Engineer: A tryptophan sits on a strand of our target, a receptor L-domain protein from a Gemmatimonadota bacterium, right where the nanobody's CDR3 lands.

The target is: MRGIFELDVRSILPLLVALAGCGKDPVAPVVLEEGVVIASPADIAALRERGGAAYIIDGDLQIVGSSLVALKGLEGLRRVEGSVEIWFNDRLESLAGLEGLESVGAGLGPADASPPLPTPAAGKVAHVVEGLLIFENKALRSLEGLKNLASVNGGLALVRNEALTALTDMPHLVEIEGSVDIWFNDALQSLEGLHYLARVRDFLEVSGNGALQSLDGLRGISHVGADLIISNNALLPQSEVWAFAERMVAEGFAGAVIVGDNLAD

The starting nanobody is: EVQLVESGGGLVQAGESLRLSCAASGSLDDFNYIGWYRQPPGKQREGVAAILNSGTTNYAESVKGRFAISKANAKNTVYLQMNSLRPEDTAVYYCKVSLEIYHYWGQGTQVTVSS

A model of the two together, with the target as the first chain:
């Protein structure tokens, strides 16, 4: 097929390339070899100047304590090799600007292909120490901007985003190579947007979401690799939580099932 | 920072009882749940029992009716009462506290049940 692009019809070559494209490879993105901190529009502008139309961050992306309302100017970002941390952005209303983002984190090896794990060290262990971490963004109303996210090699954590009412469709996000933690998002009514998610490598935890009314957004889940925790969701019918847990067990889930303090019915 | 210390393990005969304790260095009032897990010889760690902050309990099917989890808030301690012990209950037992995105684990205590 590539040979057809060698025709002498130069004035229509852009069209022929598009039509004959059995997946022409794009130009490789620019690799930025350190982590990036964004606290202001000037930081976005500087990053855009360094990265151009398509780039990868070989490190963490931290958007922390900013006055940003949105993330316009980040459309060229394709992948973050480390974590994406979006913390304490009191005026951030959406993630618009991240539409180019396809991947967060480095790939991890296969779960449970290894010998039995050793006895854990005593002390503190976080579910989600890397991955996509969206924490305490008081004005964030949606995850608009994440529609093309296809890979999270680490956890997904949505914690205390008190204005978050809905997610966004993420049709390419089929697997989380870590835990999913959805905690204390006081206004979150639905998990729609996650309905293509089929596999969670570690824990699935949905706790303290006082406005959540349904688990229907998790209907695609067929694998959870560690524990299932669904508790303290005051408007979520307990019968729906048990039905979800029973389906998971019937499909081979073997972890701890920790449910309760949802809506009694 | 929470530190957890398990105690009460030991060697017992089948049919006997043990009570495990998990003492916490900090308050147990703000946790999501507290659990007991066990790792049998040569096997993966598995959940045994859990108690939510409300007092709601959950149990693995293999221990229902024989084990009981309870919490003494004034003592910052969680207990696992294990009755009618069987050889298959032989394992290292671990206490776990879940607090937001963090899990705190104890060192474990060995329980061995002879036939």
């Amino acid at each position: 097929m590539r040979g057809i692009f060698e025709l002498d019809v130069r004035s229509i070559l852009p069209l022929l390339v598009a039509l004959a494209g059995c997946g022409k490879d794009p130009v490789a993105p620019v690799v930025l070899e350190e982590g990036v901190v964004i606290a202001s529009p000037a930081d976005i502008a500087a990053l855009r100047e360094r990265g151009g139309a398509a780039y990868i961050i070989d490190g963490d992306l931290q958007i922390v304590g900013s006055s940003l309302v949105a993330l316009k100017g980040l459309e060229g970002l394709r992948r973050v090799e480390g974590s994406v941390e979006i913390w304490f952005n009191d005026r951030l209303e959406s993630l618009a600007g991240l539409e180019g983002l396809e991947s967060v984190g480095a790939g991890l090896g296969p779960a449970d292909a290894s010998p039995p794990l050793p006895t854990p060290a005593a002390g503190k262990v976080a579910h989600v120490v890397e991955g996509l971490l969206i924490f305490e963004n008081k004005a964030l109303r949606s995850l608009e901007g994440l529609k093309n996210l296809a890979s999270v090699n680490g956890g997904l954590a949505l914690v205390r985003n008190e204005a978050l009412t809905a997610l966004t469709d993420m049709p390419h996000l089929v697997e989380i190579e870590g835990s999913v933690d959805i905690w204390f998002n006081d206004a979150l009514q639905s998990l729609e947007g996650l309905h293509y998610l089929a596999r969670v490598r570690d824990f699935l935890e949905v706790s303290g979401n006082g406005a959540l009314q349904s688990l229907d957004g998790l209907r695609g889940i067929s694998h959870v690799g560690a524990d299932l925790i669904i508790s303290n969701n005051a408007l979520l019918p307990q019968s729906e939580v048990w039905a979800f847990a029973e389906r998971m067990v019937a499909e081979g889930f073997a972890g701890a099932v920790i449910v309760g303090d949802n809506l009694a019915d | 920072e929470v530190q957890l210390v398990e105690s009460g393990g030991g060697l017992v005969q089948a049919g006997e009882s043990l009570r495990l304790s998990c003492a916490a260095s900090g308050s147990l009032d703000d946790f999501n749940y507290i659990g007991w897990y066990r790792q049998p010889p040569g096997k993966q760690r598995e959940g045994v029992a859990a108690i939510l902050n409300s007092g709601t309990t959950n149990y693995a099917e293999s221990v229902k009716g024989r084990f009981a989890i309870s919490k003494a808030n004034a003592k910052n301690t969680v207990y696992l009462q294990m009755n009618s012990l069987r050889p298959e209950d032989t394992a290292v037992y671990y206490c776990k506290v879940s607090l937001e995105i963090y899990h705190y684990w104890g060192q474990g205590t060995q329980v061995t049940v002879s036939s």

How do they meet?

Analyst: Every structure and outcome here is a computer prediction, with nothing measured at the bench. Numbering runs sequentially along each chain, without an antibody scheme. CDR3 touches that tryptophan, Trp183, and pairs backbones with the target around Val125 and His127. CDR2 lies along target Ile258 to Asp261, while framework Tyr37 hydrogen-bonds to target Asp227. Each trial edits the best design so far, the parent.

Engineer: What does T56K do in CDR2?

Analyst: It is predicted to be deleterious. Binder Thr56 hydrogen-bonds to target Asp261, and with lysine the complex cannot be placed reliably. A short hydroxyl side chain may suit this spot better than a long cation, even beside an acid.

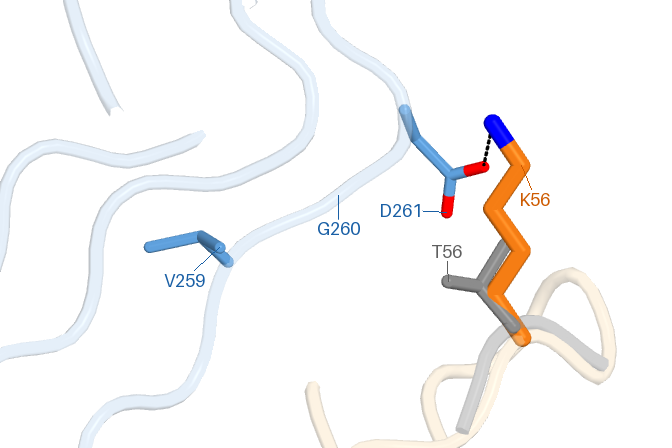
T56K near target Val259, Gly260 and Asp261, with the old side chain gray, the new one orange and target residues blue. These views use one predicted model apiece and draw its polar contacts as dashes; the text follows the consensus of the predictions, so the two can differ.

Engineer: And S54K, in the same loop?

Analyst: Computed binding goes up. Binder Ser54 hydrogen-bonds to target Asp261, whereas lysine rests against that residue and hydrogen-bonds to target Asn232. Its reach probably helps, as may its positive charge near the acid. S54K enters the parent.

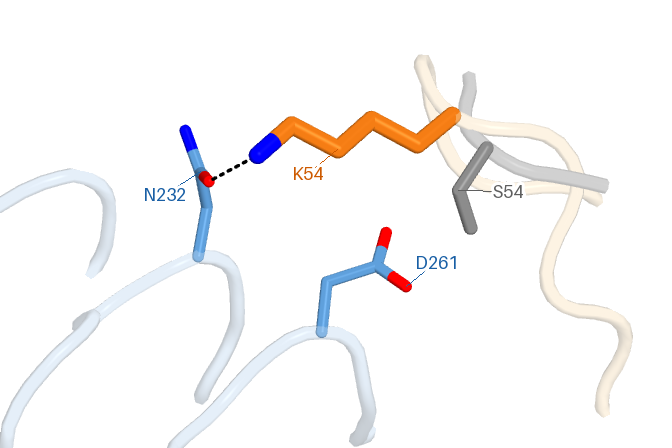
S54K beside target Asn232 and Asp261.

Engineer: How about I101Y in CDR3?

Analyst: It underperforms in silico. Binder Ile101 touches target Val129, Phe135 and Asp181. Tyrosine keeps Phe135 but trades the others for Val159 and Trp183. Binder Glu100 also loses target Trp183, and binder Tyr94 loses target Pro120, so the ring may disturb the fit in this version of the loop.

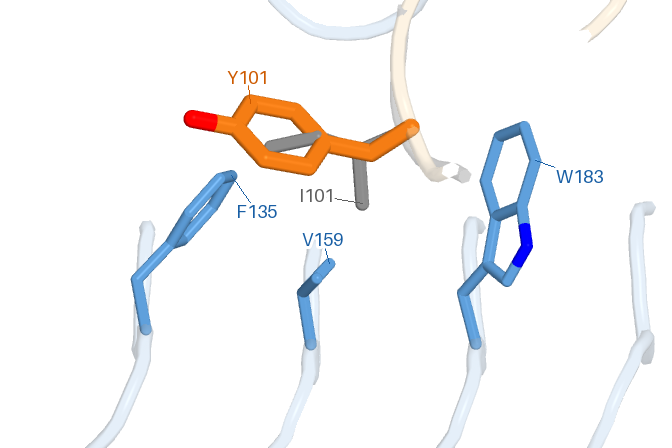
I101Y with target Phe135, Val159 and Trp183, the old binder overlaid on the new pose.

Engineer: What about E100D next door?

Analyst: That edit is computed to be unfavorable. Binder Glu100 forms a salt bridge with target Arg160 and leans on Trp183. The shorter aspartate keeps the bridge but leaves the tryptophan, as does binder Asn32. New hydrogen bonds from binder Asn53 and His103 apparently don't compensate.

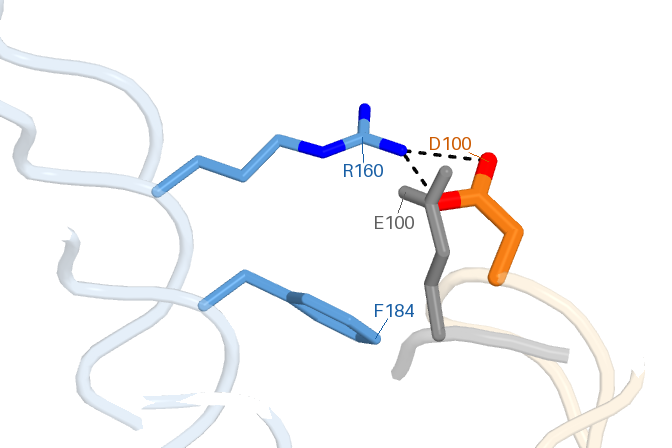
E100D near target Arg160 and Phe184.

Engineer: Back in CDR2, how does N58L fare?

Analyst: It is predicted to diminish binding sharply. Binder Asn58 lies against target Ile258 and hydrogen-bonds to the backbone of Val259. Leucine is similar in size, but its side chain cannot make that bond, and no dependable pose emerges.

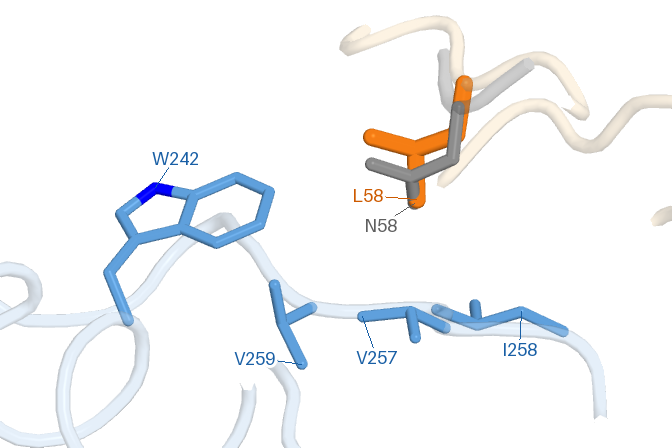
N58L among target Trp242, Val257, Ile258 and Val259.

Engineer: What happens with K54Y?

Analyst: Computed binding goes down. Tyrosine still touches target Asp261, but the hydrogen bond to Asn232 goes, along with the positive charge. Either loss could matter, and a new contact between binder Gln3 and target Gly123 doesn't offset them. Lys54 stays.

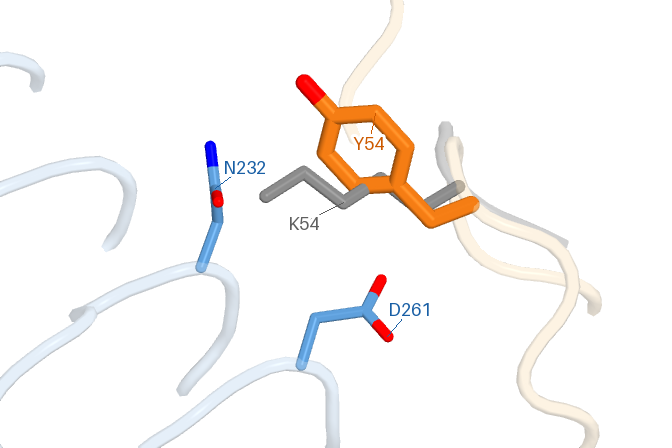
K54Y beside target Asn232 and Asp261.

Engineer: And E100F?

Analyst: It is predicted to be neutral. Phenylalanine gives up the salt bridge but spreads across target Phe135, Val159, Arg160 and Trp183. Broader packing seems able to replace the charge pair. The parent keeps Glu100.

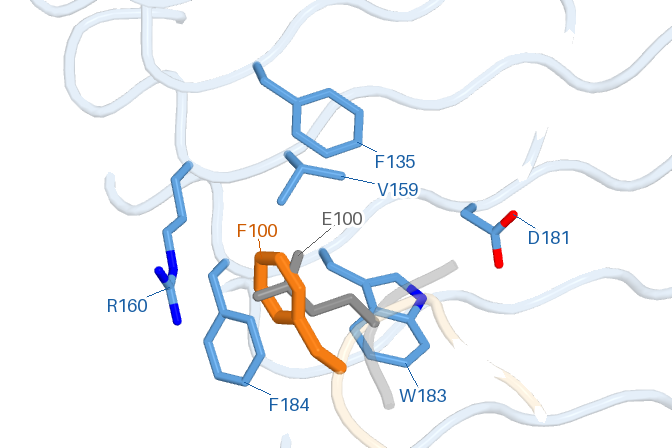
E100F among target Phe135, Val159, Arg160 and Trp183.

Engineer: What about E100N?

Analyst: Asparagine underperforms in silico. It touches target Trp183 but has neither glutamate's salt bridge nor phenylalanine's broad coverage. As with aspartate, binder Asn32 loses the tryptophan, suggesting that short polar side chains support this patch poorly.

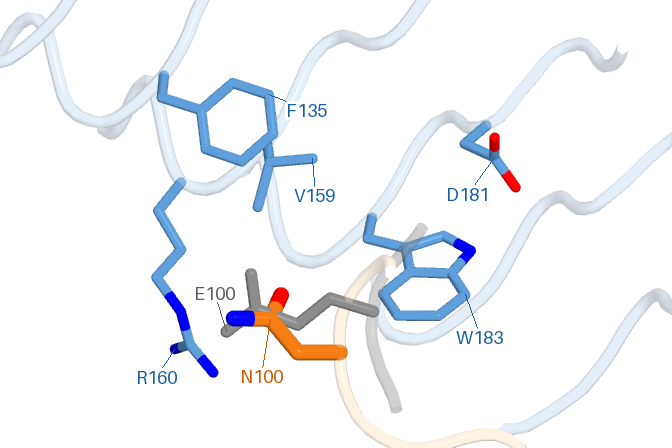
E100N near target Phe135, Arg160 and Trp183.

Engineer: How does N58M do?

Analyst: It is computed to be strongly unfavorable. Methionine reaches target Trp242 and Val259 but gives up the backbone hydrogen bond and the Ile258 contact, while binder Tyr94 loses target Pro120. Nonpolar contact seems a poor substitute for that bond.

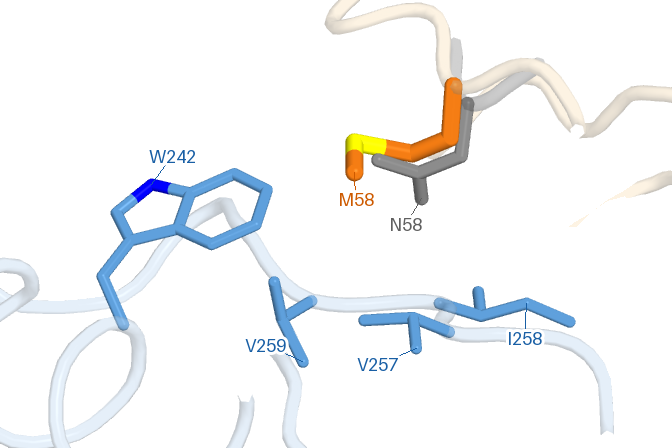
N58M among target Trp242, Val257, Ile258 and Val259.

Engineer: And N58S?

Analyst: Computed binding falls steeply, and the pose becomes uncertain. Serine can form hydrogen bonds but may be too short to reach the backbone of target Val259. Together, these substitutions suggest a need for both the length and the amide of asparagine.

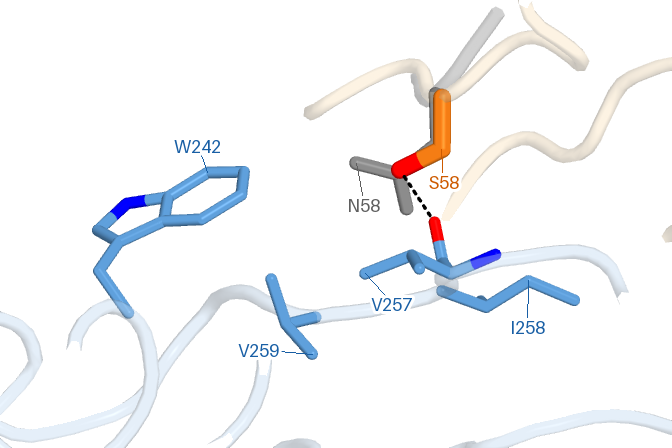
N58S near target Trp242, Val257, Ile258 and Val259.

Engineer: What comes of D30G+E100P+I101Y+Y102F, spanning CDR1 and CDR3?

Analyst: The combination is predicted to boost binding and becomes the parent. Binder position 30 has no consistent target contact before or after. Pro100 drops the salt bridge but stays on target Trp183. Tyr101 keeps target Phe135, adds Val159 and Arg160, hydrogen-bonds to Glu136 and pairs backbones with His127. Where Tyr102 only grazes target His127, Phe102 hydrogen-bonds to it through the backbone and covers Lys124, Val125 and Ala126. Binder Asn32 and Leu99 gain hydrogen bonds to target Ser207 and His127, respectively.

Since I101Y alone is predicted to be deleterious, context evidently matters. Proline might shape the loop to accommodate the ring, but no single edit can take the credit.

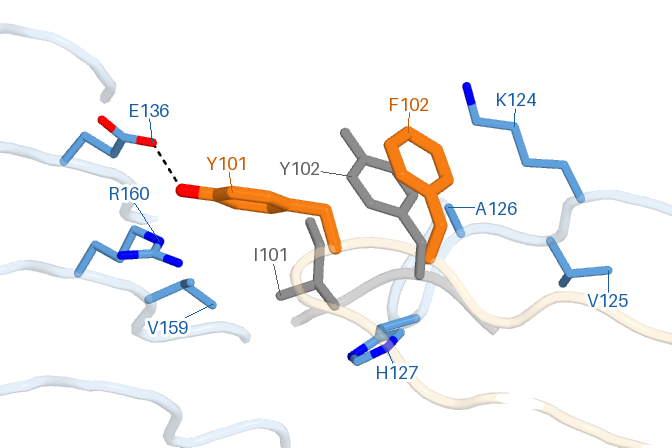
I101Y and Y102F with target Lys124 to His127, Glu136, Val159 and Arg160, the old binder overlaid on the new pose.

Engineer: What does S98N do in CDR3?

Analyst: It outperforms the parent in silico and is carried forward. Binder Ser98 merely brushes target His127, Trp183 and Glu205. Asparagine hydrogen-bonds to His127 and Glu205 and settles against Trp183. Its longer amide, both donor and acceptor, probably bridges a gap that serine leaves open.

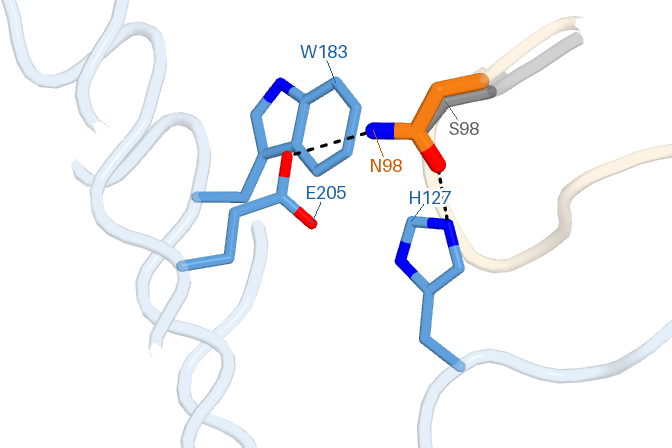
S98N among target His127, Trp183 and Glu205.

Engineer: And H103I, further along the loop?

Analyst: The edit is predicted to be deleterious. Isoleucine preserves the backbone pairing with target Val125 and still touches His127, but both it and binder Phe102 lose their packing against Val125. Histidine's flat ring may fit this strand better than a branched side chain, and it stays.

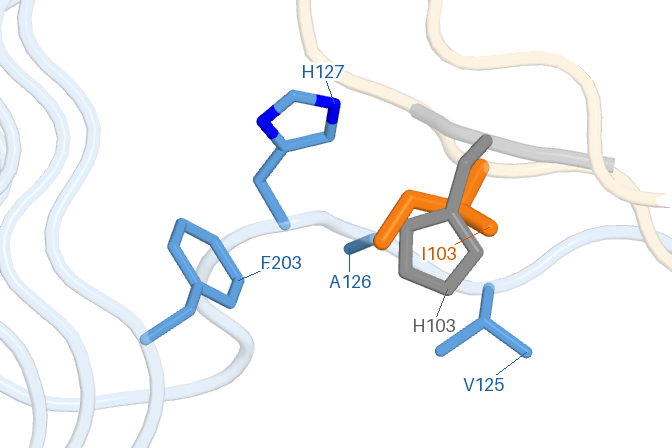
H103I near target Val125, Ala126, His127 and Phe203.

Engineer: How does Y33I+L52Y+K54N+L99Q fare, across the three CDRs?

Analyst: Computed binding goes down markedly. In the parent, Tyr33 covers target Ile229 and Ile258, Leu52 touches Gly260 and Asp261, Lys54 also meets Asp261, and the Leu99 backbone bonds to His127. The variant has no trustworthy pose, so the contacts cannot show which edit is responsible.

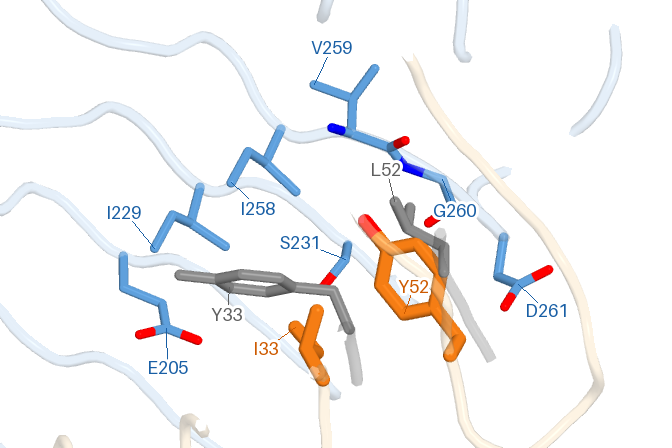
L52Y and Y33I near target Ile229, Ser231, Ile258, Gly260 and Asp261.

Engineer: And N53Y+N58H+Y101W+Y104E?

Analyst: This set is computed to be highly unfavorable. In the parent, Asn53 only skims target Asp261, Asn58 bonds to Val259, Tyr101 bonds to Glu136 and Tyr104 rests on Lys124. The edited binder cannot be positioned with confidence. Losing Asn58 is a plausible cause, given the earlier trials, but the other edits may contribute.

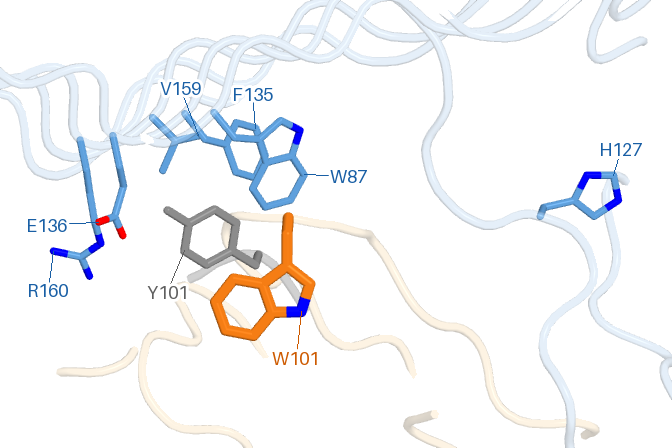
Y101W near target His127, Phe135, Glu136, Val159 and Arg160.

Engineer: Which design is best overall?

Analyst: The one carrying D30G+S54K+S98N+E100P+I101Y+Y102F. Its predicted binding is far better than the starting design's, and its modelled interface is confident.

Its sequence is: EVQLVESGGGLVQAGESLRLSCAASGSLDGFNYIGWYRQPPGKQREGVAAILNKGTTNYAESVKGRFAISKANAKNTVYLQMNSLRPEDTAVYYCKVNLPYFHYWGQGTQVTVSS

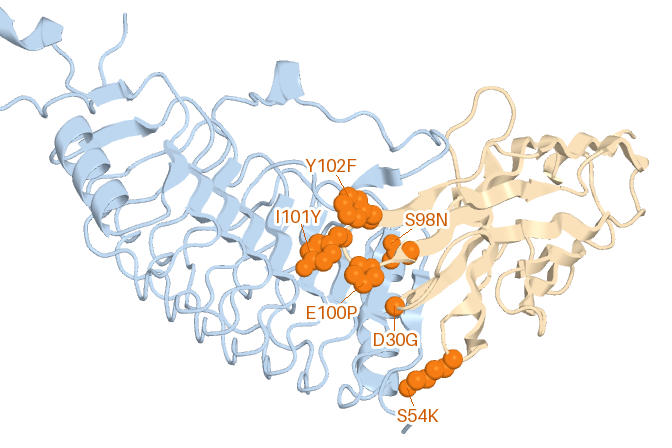
The final complex, with the target pale blue, the binder pale orange and side chains that differ from the start as orange spheres.

Engineer: So what does this target want from a binder?

Analyst: In CDR2, the predictions favor Asn58 bonding to the backbone of target Val259, with Thr56 and Lys54 beside target Asp261. Lys54's bond to target Asn232 is absent from the final model, so that bond may not be essential.

In CDR3, they favor an amide at 98 linking target His127 and Glu205, and Pro100, Tyr101 and Phe102 as a group, covering the surface from target Lys124 to Trp183. His103 maintains packing along target Val125. Binder Tyr33 on the target's isoleucines and Tyr37 at Asp227 persist throughout the improvements, though neither is tested alone.

The predictions argue most strongly against replacing Asn58. They also disfavor lysine at 56, tyrosine at 54, aspartate or asparagine at 100, isoleucine at 103, and tyrosine at 101 without its accompanying edits.